# A minibinder against a nuclear transport factor 2 family protein

The surface this binder covers combines nonpolar side chains on strands, a helix bearing lysine and methionine, and loops rich in acidic residues. It belongs to a nuclear transport factor 2 family protein from an unclassified Frankia.

Target sequence: MTIVRTFEDVRDRVNISDTLCRYCSTVDQKDFVGLRAVFAEDARMRFCLGGTWNEWVEGADAIVAWIDKMTADRGFQHHLLSVYHVDIEGDQASTLAYLTSHQVAADDPDQVMQMSSRYRNRLRRDGEGWLITQIELEVGWIEIRAFDQSQAIG

The binder has 88 residues and meets this surface with three helices, a connecting loop and a short tail.

Starting binder: SNEGLSPEEKEEKKRRTKFFLGVMKRLIRIQLELNRKNPHLSEEEKERKRRRYLERLRKVMRLQRELERYGHVDDEEFEDALAQFGIV

Predicted structure:
């Protein structure tokens, strides 16, 4: 049995993953212009901690403002994302991605916070590219560890 | 704010806020313990950081008291406290 993927299907899958990776890199670098560019105007976002969901952040500009606030005191950030599932139906897609982040506060460089999470995203086609319309971030666990600054190489 | 929320929605928001404040309090206590045990910090650095963590803990505990007394807290103050943990 042979499974054949069209060029368009392969392109879509690559471009969806690119949008999700750009979310991670623009958050890490505090590139809020680039971050705004990954979202559809009507996008919304929320997170879950311990089975409890916060309220939706509605609208792309509001999401960027919220992320700006949530990262304001971060020094180095590293969001490592792996896309597990991509389901495409016409001009809409849904994804499951696992995301592990490591974050260090700028004024507290001797502690690192690790967050292990799942991102369930929805996207809408925009030309040959894709924009995020929904993020549901499910936090699996948070771990804080002491970090020896003398071993930091960077 | 509670503006425009039904009684049921207010109770659900109170429950969520209570849960998140509890998590924040636990995380700050972990940070305090890690700071106390850190063999690579001078006593001066440990004391400076301890005061900072305690300030954050006092803010979370004040929000807990406000939630119990008034049934809600200021949304911006809640989000400021939450931002210490960078959930994105």
């Amino acid at each position: 049995m042979t499974i054949v993927r069209t060029f368009e299907d392969v392109r879509d899958r690559v471009n969806i993953s690119d949008t999700l990776c750009r979310y991670c890199s623009t958050v890490d670098q505090k590139d809020f212009v680039g971050l705004r560019a990954v979202f559809a105007e009507d996008a919304r976002m929320r997170f879950c901690l311990g089975g409890t969901w916060n309220e939706w952040v509605e609208g792309a500009d509001a999401i960027v403002a919220w992320i700006d606030k949530m990262t304001a005191d971060r020094g180095f950030q590293h969001h490592l994302l792996s896309v597990y599932h991509v389901d495409i139906e016409g001009d809409q897609a849904s994804t499951l991605a696992y995301l592990t982040s490591h974050q260090v506060a700028a004024d507290d460089p001797d502690q690192v916070m690790q967050m292990s999470s799942r991102y369930r995203n929805r996207l809408r086609r925009d030309g040959e590219g894709w924009l995020i319309t929904q993020i549901e971030l499910e936090v699996g666990w948070i771990e804080i560890r002491a970090f020896d600054q003398s071993q930091a190489i960077g | 704010s509670n503006e425009g929320l039904s009684p049921e929605e207010k109770e659900e928001k109170k429950r969520r806020t209570k849960f998140f404040l509890g998590v924040m309090k636990r995380l700050i206590r972990i940070q305090l313990e890690l700071n106390r045990k850190n063999p690579h910090l001078s006593e001066e650095e440990k004391e400076r950081k301890r005061r900072r963590y305690l300030e954050r803990l006092r803010k979370v505990m004040r929000l807990q008291r406000e939630l119990e007394r008034y049934g809600h807290v200021d949304d911006e103050e809640f989000e400021d406290a939450l931002a210490q943990f960078g959930i994105v």

Every structure and outcome here comes from computed predictions, not from measured binding. Each mutant is built from, and compared with, the best design so far, called the reference. Substitutions are always in the binder.

## The connecting loop, the later helices and the tail

Which direction does predicted binding move with p.His40Asn and p.Gly86Pro?

Result: Upward. Asn40 keeps histidine's hydrogen bond to target Asp148. In the tail, Gly86 offers only a backbone hydrogen bond to target Gln103, whereas proline rests against target Gln103, Met113, Met115 and Ile142. Its ring plausibly fills a largely nonpolar patch and stiffens the tail, though neither substitution is tested alone. Both enter the reference.

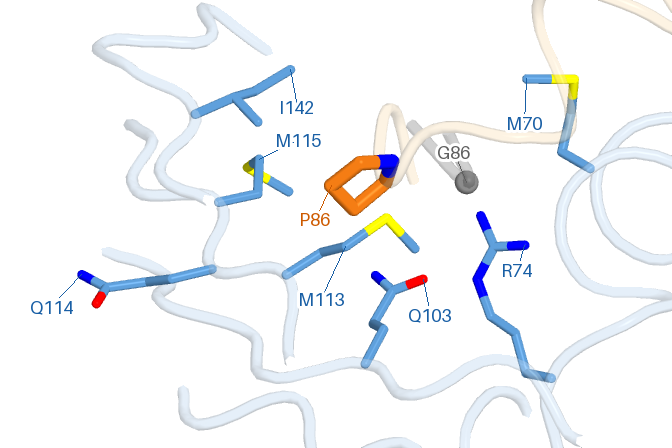
The p.Gly86Pro site, old residue gray and new orange, with target Gln103, Met113, Met115 and Ile142 in blue. These views use one predicted model apiece and draw its polar contacts as dashes; the text follows the consensus of the predictions, so the two can differ.

Is the mutant with p.Arg52Val, p.Tyr53Phe and p.Pro86Val predicted to hold the target more tightly?

Result: Seemingly not; its grip loosens greatly. In helix 2, Val52 loses arginine's bonds to target Asp107 and Asp108. Phe53, lacking a hydroxyl, loses the hydrogen bonds to target Asp108 and Gln111. Val86 leaves proline's patch for target Phe47, and the binder shifts position. Any of the three may contribute.

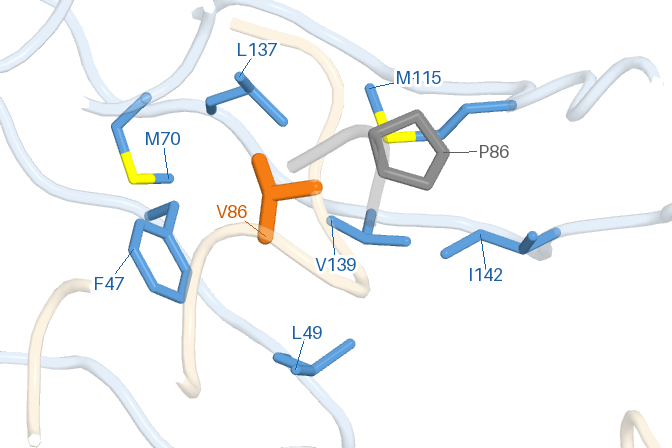
Binder p.Pro86Val with target Phe47, Met115 and Ile142.

Would p.Arg52Asn with p.Ala83Leu likely compromise the binder's modelled hold?

Result: Yes, likely compromising it. Short, neutral Asn52 gives up the links to target Asp107 and Asp108. In helix 3, bulkier Leu83 touches target Lys69 as well as Met70 but loses a backbone hydrogen bond to target Arg74. The added packing may not repay these polar losses.

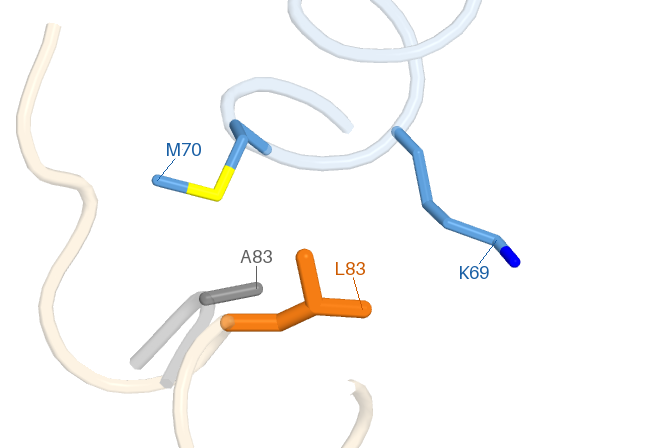
Binder p.Ala83Leu beside target Lys69 and Met70.

## Helix 1 and its neighbours

Which way does computed binding move with p.Phe20Asn and p.Leu34Val?

Result: Nowhere; it stays about flat. Phe20 lies against target Phe47, Leu49, Thr52 and Asn54, while asparagine just hydrogen-bonds to that Asn54. Val34 exchanges target Ile144 for Ala146. The new contacts may offset the old, and the reference is unchanged.

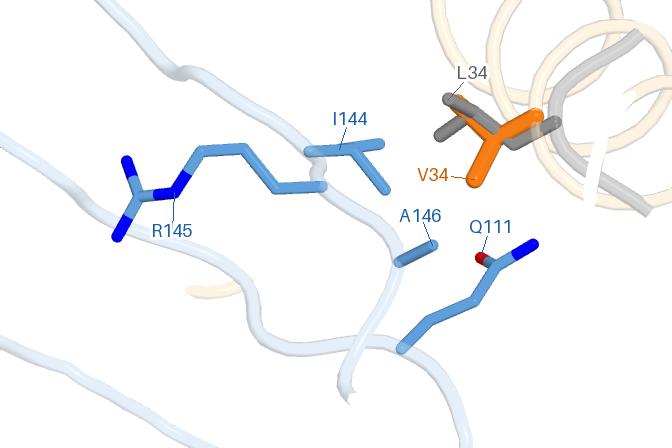
Binder p.Leu34Val with target Gln111, Ile144, Arg145 and Ala146.

Does the mutant with p.Leu34Phe and p.Tyr53Asn hold on more tightly in the model?

Result: Seemingly not; its grip loosens sharply. Phe34 touches target Arg145 and Ala146 but loses Gln111 and Ile144. Asn53, probably too short, makes none of tyrosine's contacts with target Asp108 and Gln111. Binder Leu27 also leaves target Ile142 and Ile144, suggesting a disturbance beyond the substituted sites.

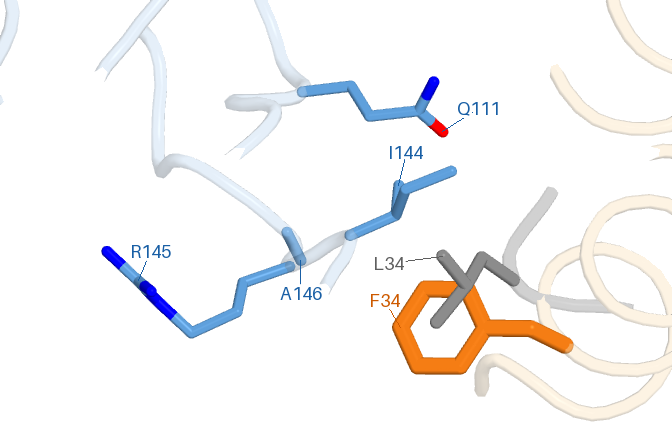
Binder p.Leu34Phe near target Gln111, Ile144, Arg145 and Ala146.

Would p.Arg16Gln, p.Leu41Ala and p.Phe85Tyr be expected to compromise the hold?

Result: Yes, probably weakening it. Neutral Gln16 still touches target Thr52 but cannot form the salt bridge to target Glu55. Small Ala41 loses contact with target Asp110, and Tyr85 trades a backbone hydrogen bond to target Arg74 for contact with Ile144. These effects cannot be separated.

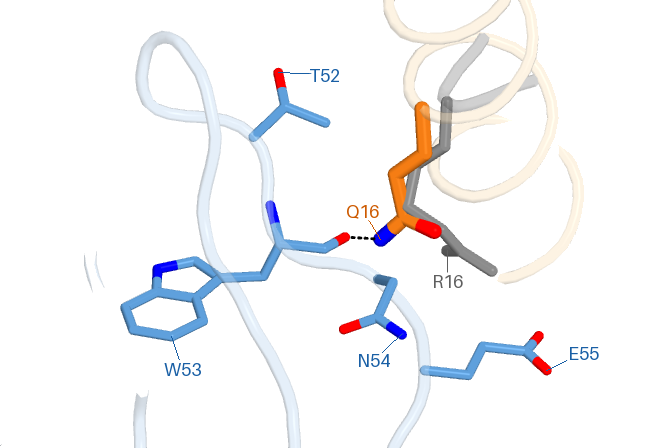
Binder p.Arg16Gln with target Thr52, Asn54 and Glu55.

Which direction does predicted binding take with p.Ile30Ser and p.Arg56Trp?

Result: Steeply downward. In the reference, Ile30 only grazes target Ile144, and Arg56 only grazes target Asp107. Neither replacement makes a lasting contact, but such small losses hardly explain the fall. The effect may be indirect, since binder Leu27 again leaves target Ile142 and Ile144, and binder Glu45 approaches the similarly charged target Asp110.

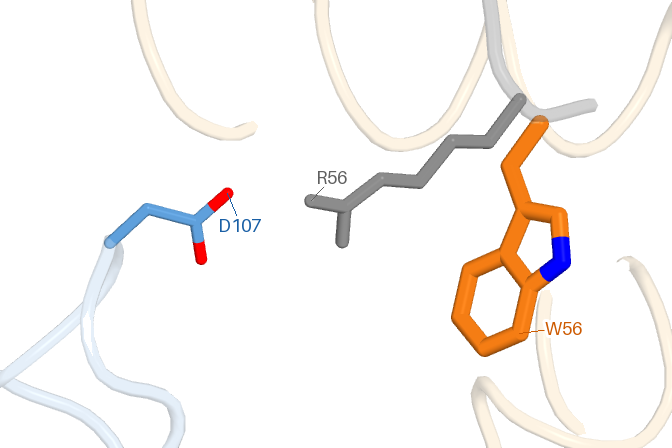
Binder p.Arg56Trp with target Asp107.

Is the mutant with p.Leu27Phe and p.Phe85Leu expected to hold on more tightly?

Result: Seemingly not; its grip stays similar. Phe27 keeps leucine's contacts with target Ile142 and Ile144 and adds Met113. Leu85 retains the hydrogen bond to target Arg74, which uses the binder's backbone. Both sites appear to accept these nonpolar exchanges, but neither is carried forward.

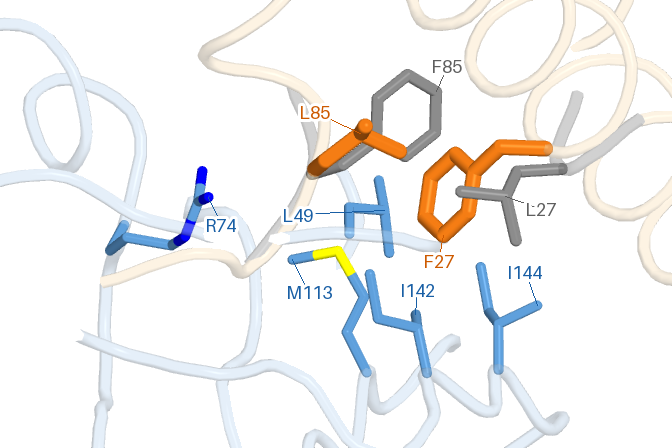
Binder p.Leu27Phe and p.Phe85Leu among target Arg74, Met113, Ile142 and Ile144.

## Helix 3 and the other helical contacts

Would p.Phe19Val, p.Met61Gln and p.Gln84Lys likely compromise the modelled hold?

Result: Unlikely; the hold would probably tighten. Val19 keeps contact with target Gly50 but gives up Leu49 and Thr52. Binder position 61 has no steady partner before or after. Lys84 turns a marginal contact into a salt bridge with target Asp73. That pairing suits an acidic loop, but its share of the gain is unknown. All three substitutions join the reference.

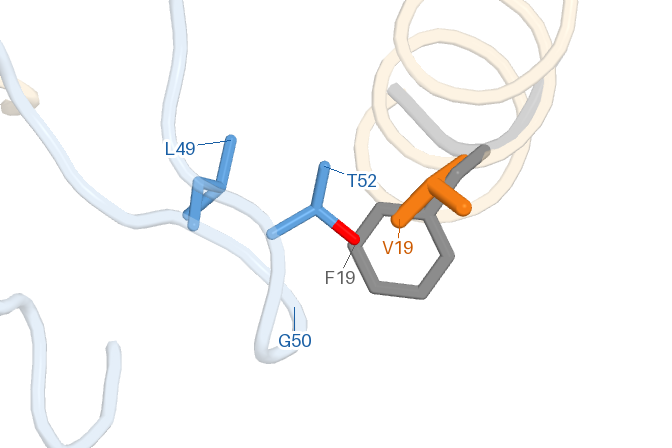
Binder p.Phe19Val beside target Leu49, Gly50 and Thr52.

Which way does computed binding go with p.Leu34Ile and p.Lys84Asn?

Result: Nowhere; it stays roughly level. Ile34 keeps leucine's partners and adds target Ala146, while Asn84 loses the salt bridge to target Asp73. Either that bridge matters little or isoleucine compensates. The reference stands.

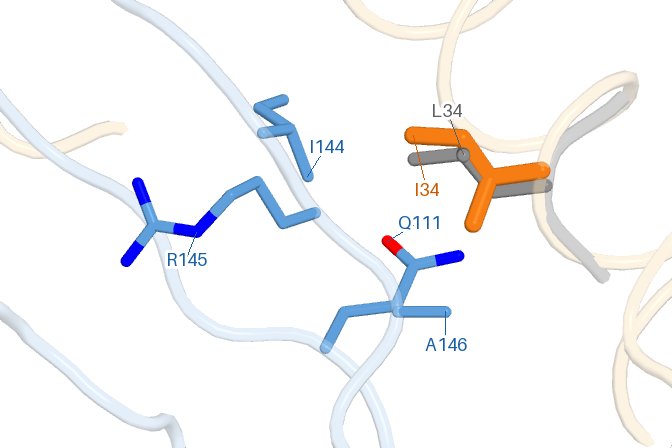
Binder p.Leu34Ile with target Gln111, Ile144, Arg145 and Ala146.

Does the mutant with p.Glu76Arg and p.Asp80Glu have a tighter predicted grip?

Result: Seemingly not; it stays much the same. Glu76 only brushes target Lys69, while Asp80 forms a salt bridge with it. Neither replacement keeps a steady contact, so this bridge looks dispensable, perhaps because binder Glu79 also pairs with that lysine. Neither substitution is kept.

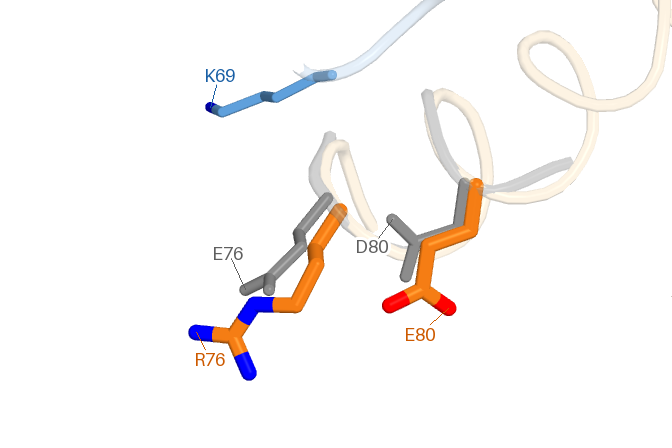
Binder p.Glu76Arg and p.Asp80Glu with target Lys69.

Would p.Tyr53His, p.Leu82Ile and p.Pro86Val be expected to compromise the hold?

Result: Yes, and severely. His53 keeps a hydrogen bond to target Asp108 but not to Gln111. Ile82 stays on target Phe47 and swaps Met70 for Leu49. Val86 leaves proline's patch for target Phe47 and Met70, and neighbouring backbone hydrogen bonds rearrange. A displaced tail and a weaker helix 2 anchor are both plausible causes.

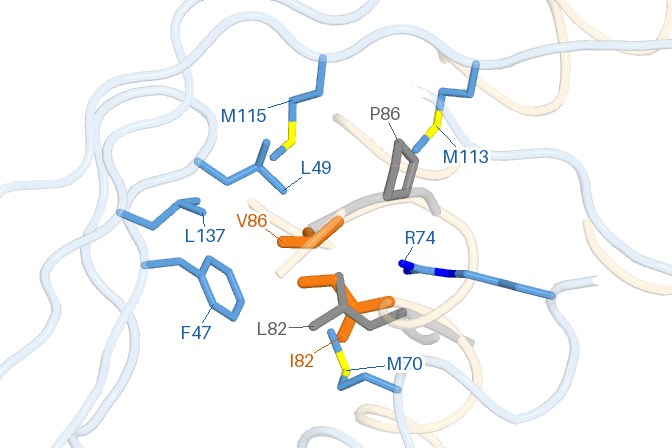
Binder p.Leu82Ile and p.Pro86Val among target Phe47, Leu49, Met70 and Arg74.

## Helix 1 and the tail

Which direction does predicted binding move with p.Arg16Glu, p.Leu34Arg and p.Phe85Gln?

Result: Downward. Glu16 reverses the charge and loses the salt bridge to target Glu55. Arg34 touches target Ile144 and hydrogen-bonds to its backbone, but gives up Gln111 and Arg145. Gln85 keeps the backbone bond to target Arg74. The lost charge pair is a reasonable, unproven explanation.

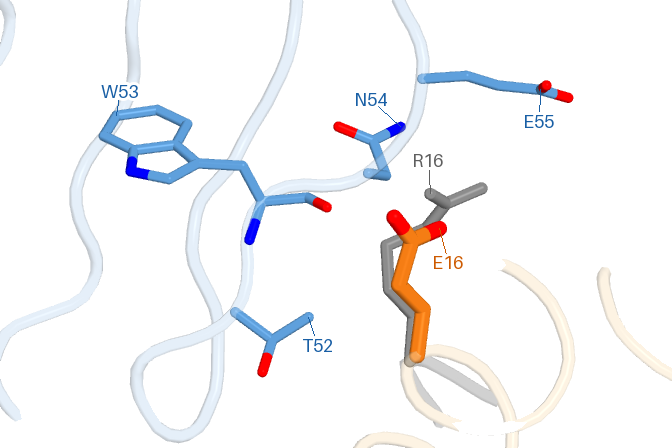
Binder p.Arg16Glu near target Thr52, Asn54 and Glu55.

Does the mutant with p.Phe20Asn and p.Leu41Ile hold on more tightly in the model?

Result: Seemingly not; its grip stays similar. Asn20 replaces broad aromatic packing with a hydrogen bond to target Asn54, while still touching Leu49. Ile41 makes only glancing contact with target Asp110. Binder Lys13 gains a salt bridge to target Glu55, which may help balance the losses. The reference is retained.

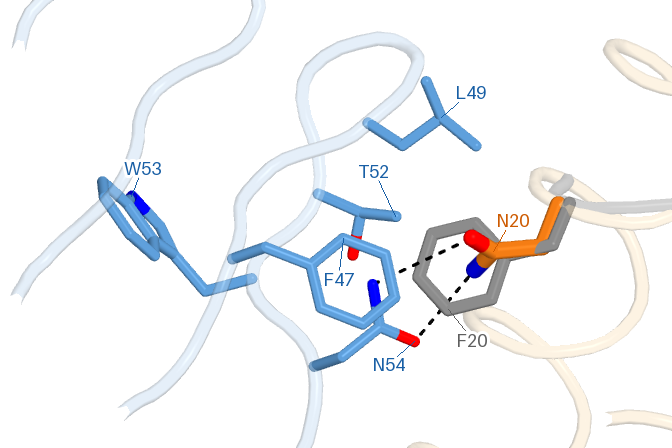
Binder p.Phe20Asn with target Phe47, Leu49, Thr52 and Asn54.

Would p.Phe20Asn with p.Pro86Gly likely compromise the computed hold?

Result: Yes, likely loosening it. Asn20 again bonds to target Asn54. Gly86 makes a backbone hydrogen bond to target Gln103 but loses all of proline's packing. Because the other mutants with Asn20 stay level, removing the proline ring is the likelier cause.

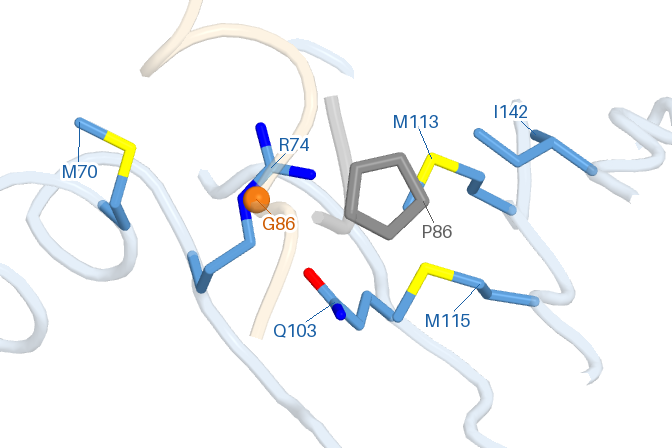
Binder p.Pro86Gly with target Gln103, Met113, Met115 and Ile142.

## The whole interface

The best design carries p.Phe19Val, p.His40Asn, p.Met61Gln, p.Gln84Lys and p.Gly86Pro, and is predicted to bind better than the starting binder.

Final sequence: SNEGLSPEEKEEKKRRTKVFLGVMKRLIRIQLELNRKNPNLSEEEKERKRRRYLERLRKVQRLQRELERYGHVDDEEFEDALAKFPIV

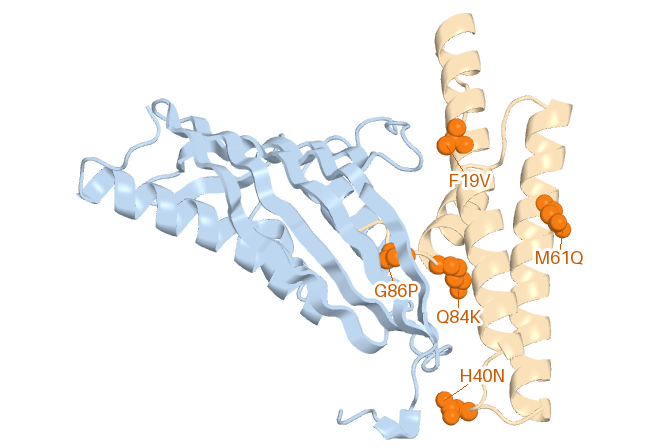
The final complex, target pale blue and binder pale orange, with side chains that differ from the start as orange spheres.

The predictions favor a nonpolar tail, with binder Pro86 against target Met113, Met115 and Ile142, Ile87 and Val88 on nearby nonpolar residues, and backbone hydrogen bonds to target Arg74, His79 and Gln103. In helix 2, they favor Tyr53 bridging target Asp108 and Gln111, with positive Lys49, Arg52 and Arg56 facing the acidic loop. In helix 1, they favor Arg16 opposite target Glu55, Gln31 bonded to target Gln111, and nonpolar side chains near target Ile144: leucine or phenylalanine at 27, and leucine, isoleucine or valine at 34. Binder positions 20, 76, 80 and 84 appear more forgiving.

Because every mutant combines substitutions, these preferences remain inferences. On that footing, the predictions argue against replacing binder Pro86 or Tyr53, removing the positive charge at 16 or 52, or making changes that pull Leu27 away from the target's pair of isoleucines.